Researcher: This site on a bacterial transcriptional regulator mixes acidic, basic and aromatic side chains on a mostly helical surface. How does a nanobody cover the greasy parts while satisfying the charges beside them?

The target is: MDSQEFKRLRKKLGKNQRQMAELLAVSLKAIHSYEQGWRTVPPAVARQVYFLTSRLGAGDHRPCWDVTGCPEERKVNCPAWEFRSGEICWFVNGTLCDGTARKSWDDKMLVCRNCKMFANRVAD

The starting nanobody is: QVQLVESGGGSVQAGGSLRLSCAASGSIFSIRITGWYRQAPGKQRELVAAISSIGHPLYADFVKGRFTISRDNAKNTVYLQMNSLKPEDTAVYYCKAIKTENAGFRTYNNYWGQGTQVTVSS

Predicted starting complex, target first:
């Protein structure tokens, strides 16, 4: 998540920087640093922002394996199924959408940004 | 390492019931998923049911509500309750455990039991 995306999503949530700091349980200085691009938004903070943003929608509750038609062998090995997290699969690291788990959550997001589960529920 | 011991197989008349057990021992704390697979002669091994460490179940379509997977954490045992058995259910049933092995990568190792025979007579 870059500084422009962080600022856009803060505005989409209807929060000023002070309210956003309180909501995410971080300092106001941290919010300033994220929006100025002086600090990278940590994956833990980015996941919170994406989760809250996903709650603004109408609530399509279909899990990712139904939306994407995930093969049963992949599904049973995937942490999204393991932890009942198919509605918020971008939140969980180690998902197998590209055949293998990515090394980091940031690398996983390169795949998720082009997925219906993220684009239709979080990214707009 | 993980060791899996299946039990509860046997012969039963069509319409009958069996309960399979899969007892896990060894390094079991990082087992993510335990499942039952079956293989009939001349057929590919197929998934029957699986259960996650938090109790989230998955069933193959051919189960159609006849089987129930469950776990007993105190005994480190996963059960497959098989009701309304059909001759088509005749197979060797294998327990499989999926364990996380590498914290730096999402690497999973599969562990298999030796299998237990289920035979359903007409």
């Amino acid at each position: 998540m870059d500084s422009q995306e962080f600022k856009r999503l803060r505005k989409k949530l209807g929060k000023n920087q002070r309210q956003m700091a309180e909501l995410l349980a971080v300092s106001l200085k941290a919010i300033h640093s994220y929006e100025q691009g002086w600090r990278t938004v940590p994956p833990a903070v980015a996941r919170q922002v994406y989760f809250l943003t996903s709650r603004l929608g109408a609530g399509d509750h279909r899990p990712c394996w139904d939306v994407t038609g995930c093969p049963e062998e992949r599904k049973v090995n995937c942490p999204a199924w393991e932890f009942r997290s198919g509605e918020i699969c971008w939140f969980v690291n180690g998902t197998l959408c590209d055949g293998t788990a990515r090394k980091s959550w940031d690398d996983k997001m390169l795949v998720c940004r082009n997925c219906k589960m993220f684009a239709n529920r979080v990214a707009d | 390492q993980v060791q899996l011991v299946e039990s509860g197989g046997g012969s039963v008349q069509a319409g009958g019931s069996l309960r399979l057990s899969c007892a896990a021992s060894g390094s079991i704390f990082s087992i993510r998923i335990t499942g039952w697979y079956r293989q009939a002669p001349g057929k590919q091994r197929e998934l029957v049911a699986a259960i996650s460490s938090i109790g989230h179940p998955l069933y193959a379509d051919f189960v159609k509500g006849r089987f129930t997977i469950s776990r007993d954490n105190a005994k480190n045992t996963v059960y497959l309750q098989m009701n309304s058995l059909k001759p088509e259910d005749t197979a060797v049933y294998y327990c499989k455990a999926i364990k996380t092995e590498n914290a730096g990568f999402r690497t999973y190792n599969n562990y298999w039991g030796q299998g237990t025979q289920v035979t359903v007579s007409s």

Modeller: All structures and binding effects here are computed, and none is measured. Numbering is sequential along each chain, without an antibody scheme. Edits are always in the binder, and each variant is compared with the baseline, the best design so far.

Researcher: In CDR1, R32 lies against target E82, forms a salt bridge with it and hydrogen-bonds to the N77 backbone. What does R32Q do?

Modeller: Predicted affinity decreases, and the variant cannot be placed reliably. Glutamine is shorter and neutral, so losing the charge pair probably matters.

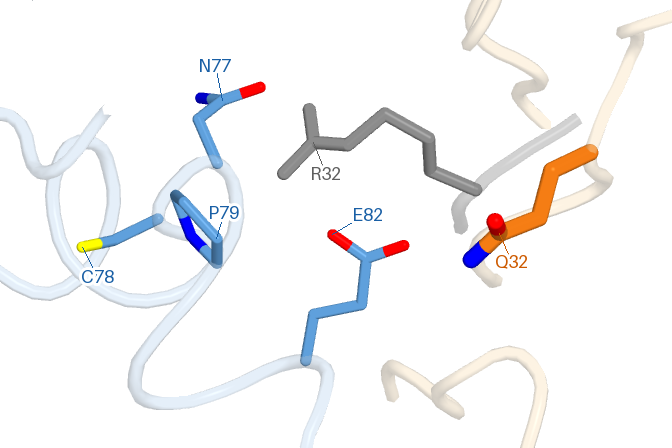
R32Q near target N77 and E82, laid onto the earlier pose, with the old side chain gray, the new one orange and target residues blue. Only one of the repeated predictions is pictured each time, with dashes for its possible hydrogen bonds; the discussion ignores those that don't recur across predictions.

Researcher: H56, in CDR2, nestles against target W65, W81 and R84 and hydrogen-bonds to the W81 backbone. What about H56M?

Modeller: It is strongly disfavored by the calculation, with no dependable binding geometry. Methionine offers neither a flat ring nor histidine's hydrogen bonding, and either could be missed.

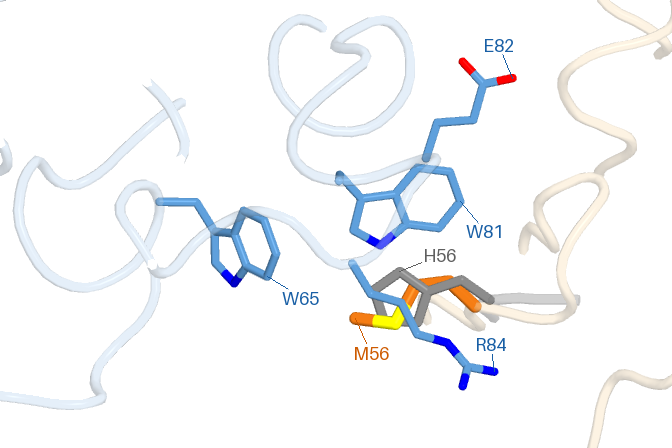
H56M with target W65, W81, E82 and R84.

Researcher: L58, also in CDR2, rests against target K75 and W81. And L58E?

Modeller: Predicted binding is much weaker, and the pose is uncertain. Although a lysine is nearby, a carboxylate probably fares badly beside tryptophan and the target's acidic E72.

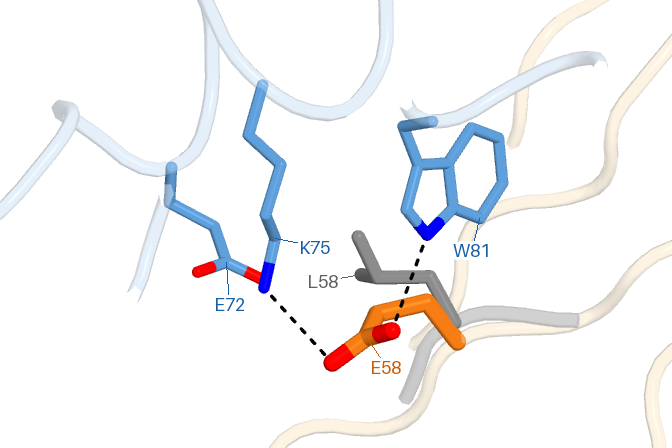
L58E with target E72, K75 and W81.

Researcher: What if H56W puts a larger ring against target W65, W81 and R84?

Modeller: Predicted affinity falls. Tryptophan still meets W81 and R84, but loses W65 and the backbone hydrogen bond. Binder I54 also leaves E82, and G55 loses its bond to R84, suggesting that the bulk displaces the loop.

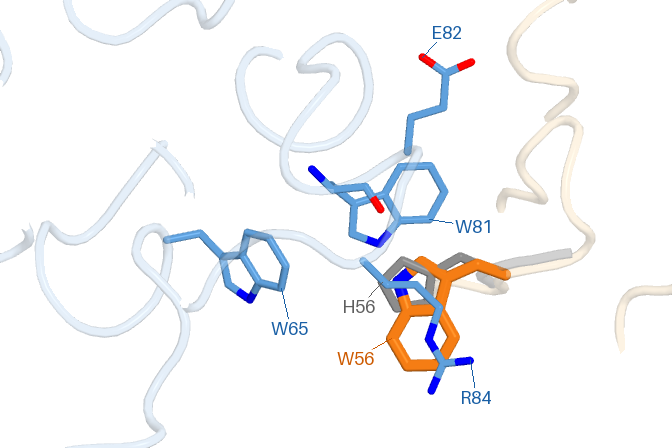
H56W with target W65, W81, E82 and R84.

Researcher: In CDR3, I98 grazes target N77 and F105 has no lasting contact. How do I98L and F105S fare together?

Modeller: The calculation disfavors the pair. L98 settles against N77, while S105 stays unengaged. These contacts do not explain the decline, and neither edit can be singled out.

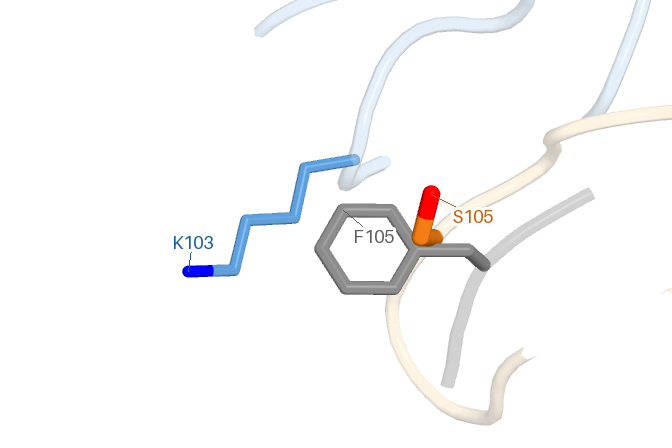
F105S with target K103.

Researcher: H56Y changes the ring beside target W65, W81 and R84, while K96N replaces a CDR3 salt bridge to target E73. What happens?

Modeller: Predicted binding is about the same, so the baseline stays. Y56 keeps only R84, and N96 just brushes N77. Binder R32 and S52 lose their bonds to the target backbone, and I33 leaves W81. Meanwhile binder A50 reaches V76, S53 bonds to E82 and I98 meets N77, which may compensate.

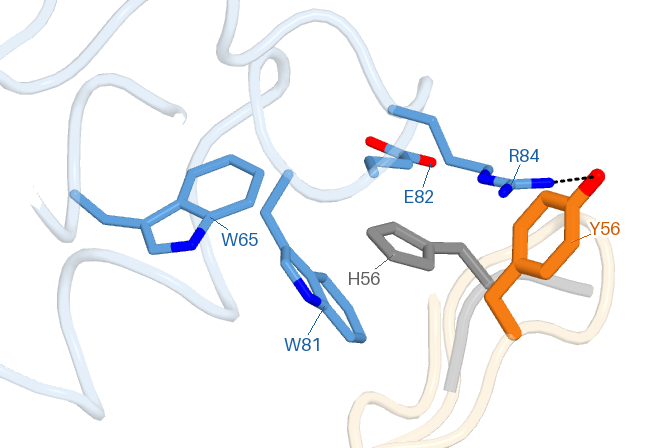
H56Y with target W65, W81, E82 and R84.

Researcher: I54, in CDR2, sits against target E82 and F83. What does I54M give?

Modeller: Predicted binding is weaker, with no trustworthy pose. A compact, branched side chain may fit here better than flexible methionine.

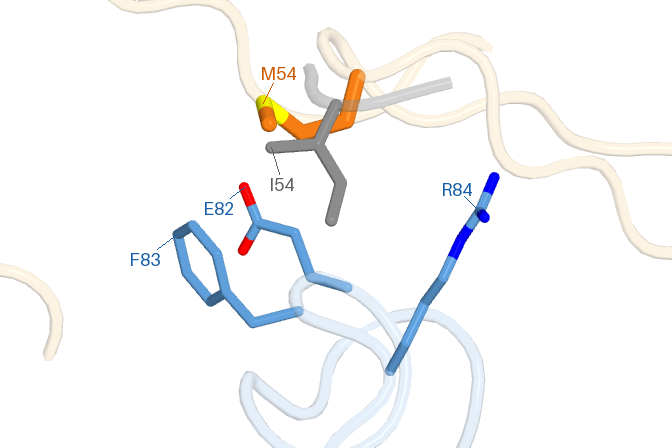
I54M with target E82, F83 and R84.

Researcher: A103, in CDR3, makes no persistent contact. What about A103E?

Modeller: Predicted affinity is essentially unchanged, and the edit is not kept. The glutamate finds no partner either, which probably explains the indifference. Elsewhere, binder D61 comes near the like-charged target E72.

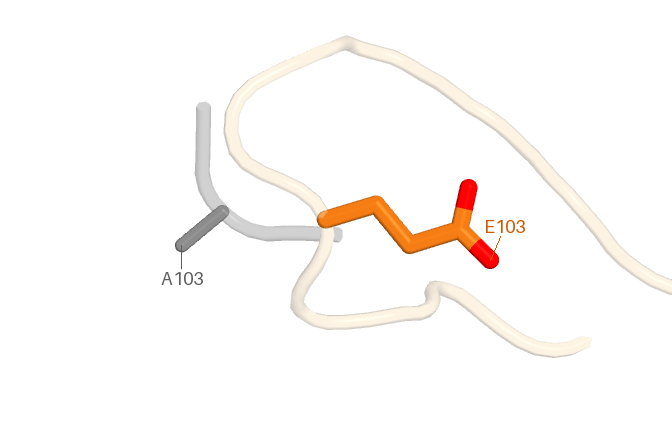
A103E, with the old binder laid onto the new pose and no target residue close enough to draw.

Researcher: S52, in CDR2, fits against target W81 and E82 and hydrogen-bonds to the E82 backbone. How does S52T fare?

Modeller: Predicted affinity decreases sharply, and no reliable pose emerges. Threonine retains a hydroxyl, so the likely trouble is finding room for its extra methyl.

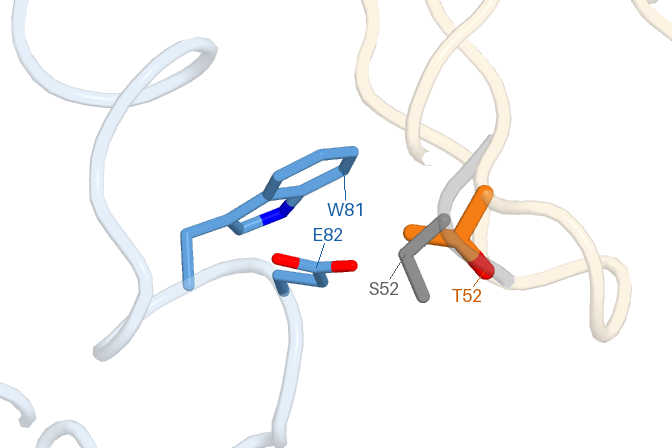
S52T with target W81 and E82.

Researcher: The backbone of G55, in CDR2, bonds to target R84, and I98 skims N77. What of G55L with I98L?

Modeller: This variant is disfavored by the calculation. L55 holds no contact, while L98 leans on N77. Binder A50, S53 and K96 gain contacts, but R32 loses its N77 bond and its close fit against E82, and I33 leaves W81. Glycine may permit a useful backbone shape, though I98L appears in both disfavored pairs and could contribute.

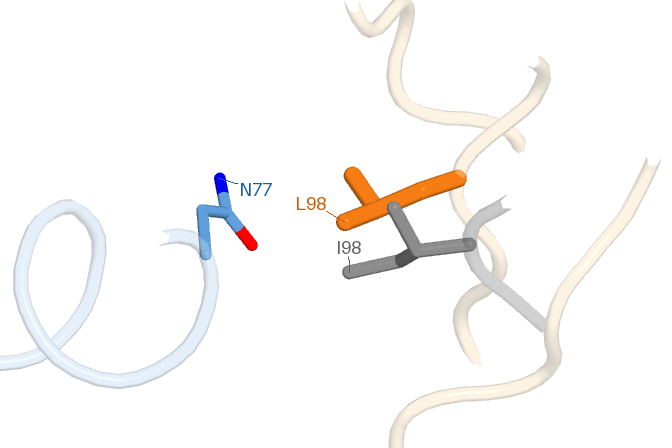
I98L with target N77.

Researcher: And S52N, where serine meets target W81 and the E82 backbone?

Modeller: Predicted binding is far weaker, again without a credible pose. Asparagine, like threonine, can hydrogen-bond but is larger than serine, which points to a size limit.

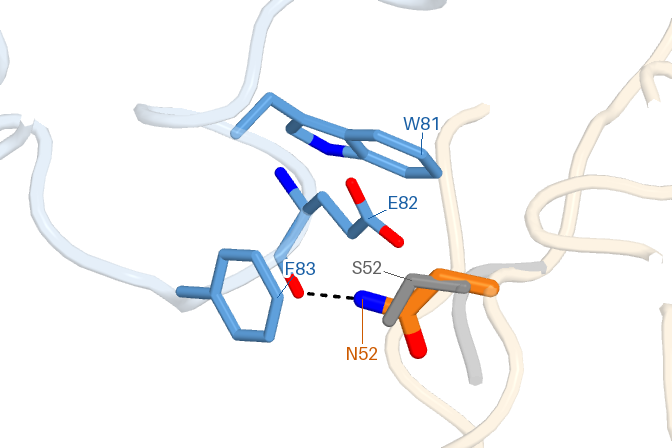
S52N with target W81, E82 and F83.

Researcher: In CDR3, F105 is unengaged and R106 only grazes target A101. What do F105Y and R106Y do?

Modeller: The calculation shows no clear preference, so the baseline holds. Y105 meets target P79 and bonds to E82, while Y106 bonds to N93 and covers G94 and A101. Binder D61 again approaches E72. The cost of burying polar groups may offset the new contacts.

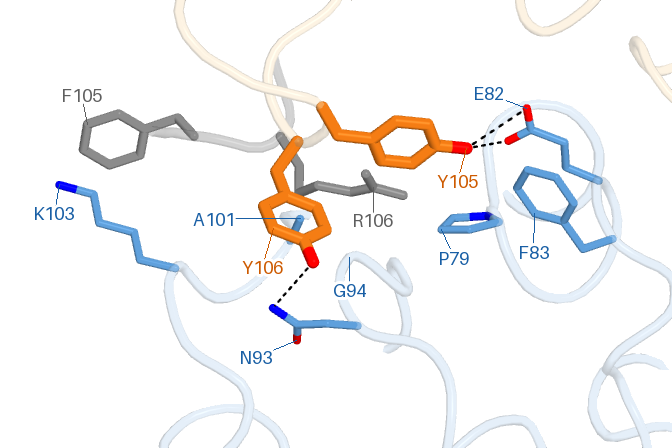
F105Y and R106Y with target P79, E82, F83, N93, G94 and A101.

Researcher: H56L replaces the ring against target W65, W81 and R84, and Y108M replaces a CDR3 residue that brushes N77. What follows?

Modeller: Predicted affinity drops steeply, and the placement is unreliable. The edits cannot be separated, but the resemblance to H56M suggests that position 56 needs a ring.

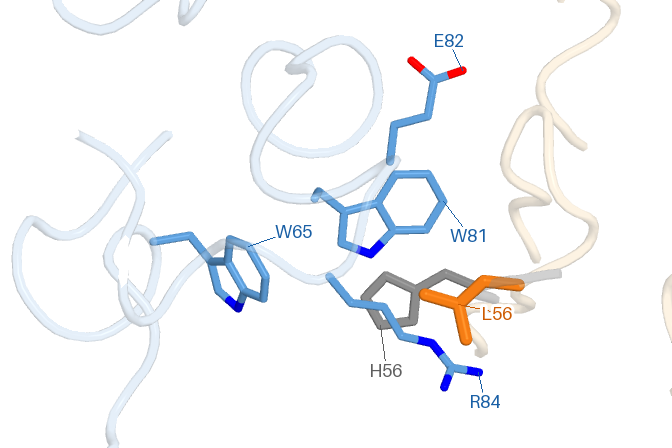
H56L with target W65, W81, E82 and R84.

Researcher: I33, in CDR1, contacts target V76 and W81. What about I33V?

Modeller: Predicted binding is stronger, and this variant becomes the baseline. Valine keeps W81 but gives up V76, and binder D61 lies near E72. The contacts do not explain the gain, though a smaller side chain might ease crowding.

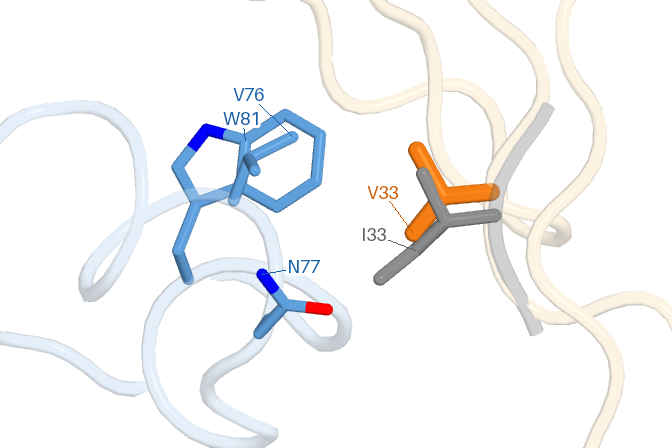
I33V with target V76, N77 and W81.

Researcher: On that baseline, L58 rests against target K75 and W81. What does L58H do?

Modeller: Predicted affinity increases, and the edit joins I33V in the baseline. Histidine hydrogen-bonds to E72 and K75 and lies against both, as well as V76 and W81. Binder L47 and A50 reach V76, and D61 is no longer near E72. A polar ring seems to serve this mixed patch without glutamate's negative charge.

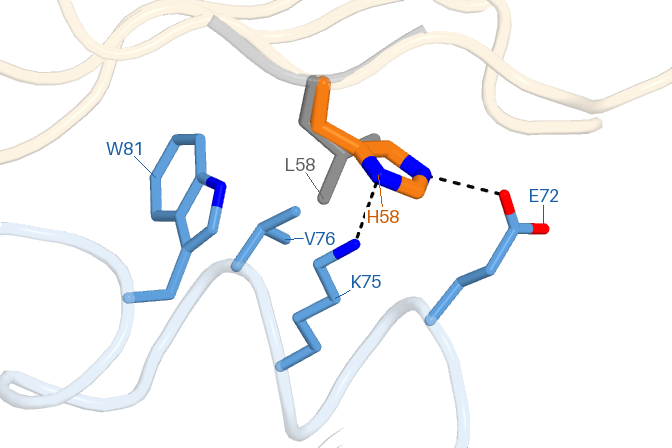
L58H with target E72, K75, V76 and W81.

Researcher: F105 now contacts target P79 and F83, while R106 skims target A101, R102 and K103. How about F105Y with R106F?

Modeller: The pair is favored by the calculation and carried forward. Y105 bonds to E82 and lies against E82 and F83, while F106 covers P79, N93, G94 and A101. Binder I98 and Y108 also engage N77. Phenylalanine may suit that patch better than arginine, but neither edit is isolated, and the earlier tyrosine pair had a different baseline.

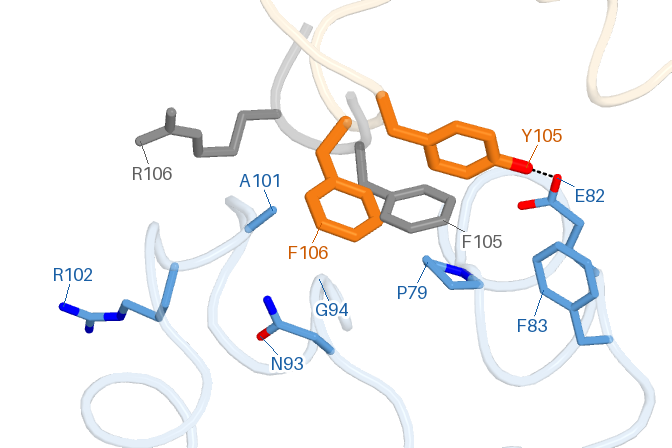
F105Y and R106F with target P79, E82, F83, N93, G94 and A101.

Researcher: R32 still pairs with target E82 and bonds to the N77 backbone. What does R32H give?

Modeller: Predicted binding is weaker, so arginine stays. Histidine touches E82 but makes neither the salt bridge nor the backbone bond. In CDR3, Y105 trades F83 for P79, F106 loses P79 and I98 leaves N77. As with glutamine, reach and positive charge are probably what is missing.

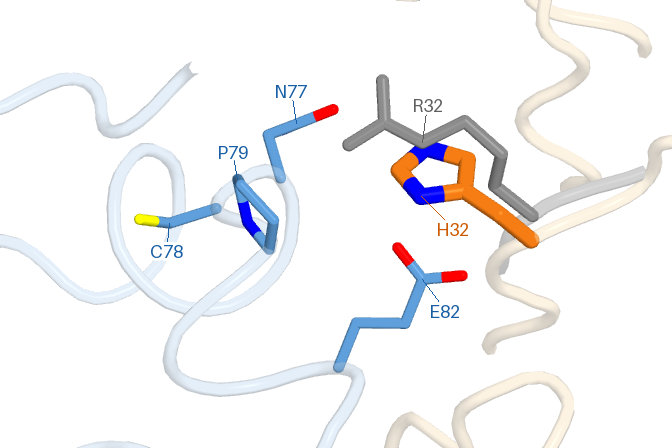
R32H with target N77, C78, P79 and E82.

Researcher: Which design is best overall?

Modeller: The one carrying I33V, L58H, F105Y and R106F. Its predicted binding is much stronger than that of the starting design, and its interface is modelled with confidence.

Its sequence is: QVQLVESGGGSVQAGGSLRLSCAASGSIFSIRVTGWYRQAPGKQRELVAAISSIGHPHYADFVKGRFTISRDNAKNTVYLQMNSLKPEDTAVYYCKAIKTENAGYFTYNNYWGQGTQVTVSS

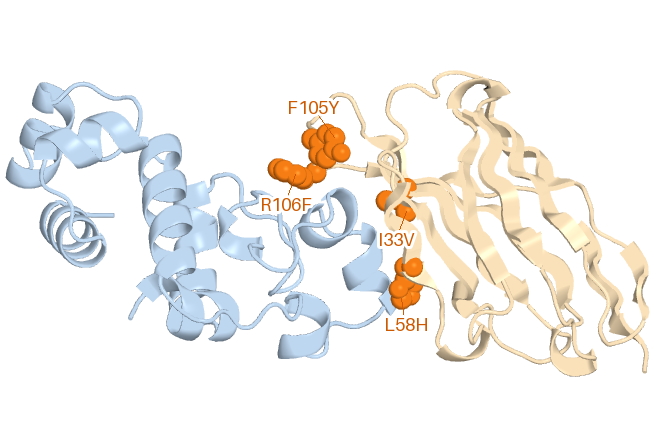
The whole final complex, with the target pale blue, the binder pale orange and side chains that differ from the start as orange spheres.

Researcher: What does this target want from a binder?

Modeller: The predictions favor a close fit around target W81 and E82. In the binder, that means long, positive R32, compact V33, small S52, branched I54 and probably G55. Histidine suits both 56 and 58, where a flat ring can combine packing with hydrogen bonding.

In CDR3, they favor Y105 and F106 together, spanning target E82 and F83 and the patch from P79 to N93, G94 and A101. Binder I98 and Y108 meet N77, while K96 and framework Y37 engage E73, though the individual value of these contacts is unresolved.

The predictions argue against enlarging 52, putting a shorter, neutral residue at 32, placing methionine at 54, removing the ring or using tryptophan at 56, and introducing an acid at 58.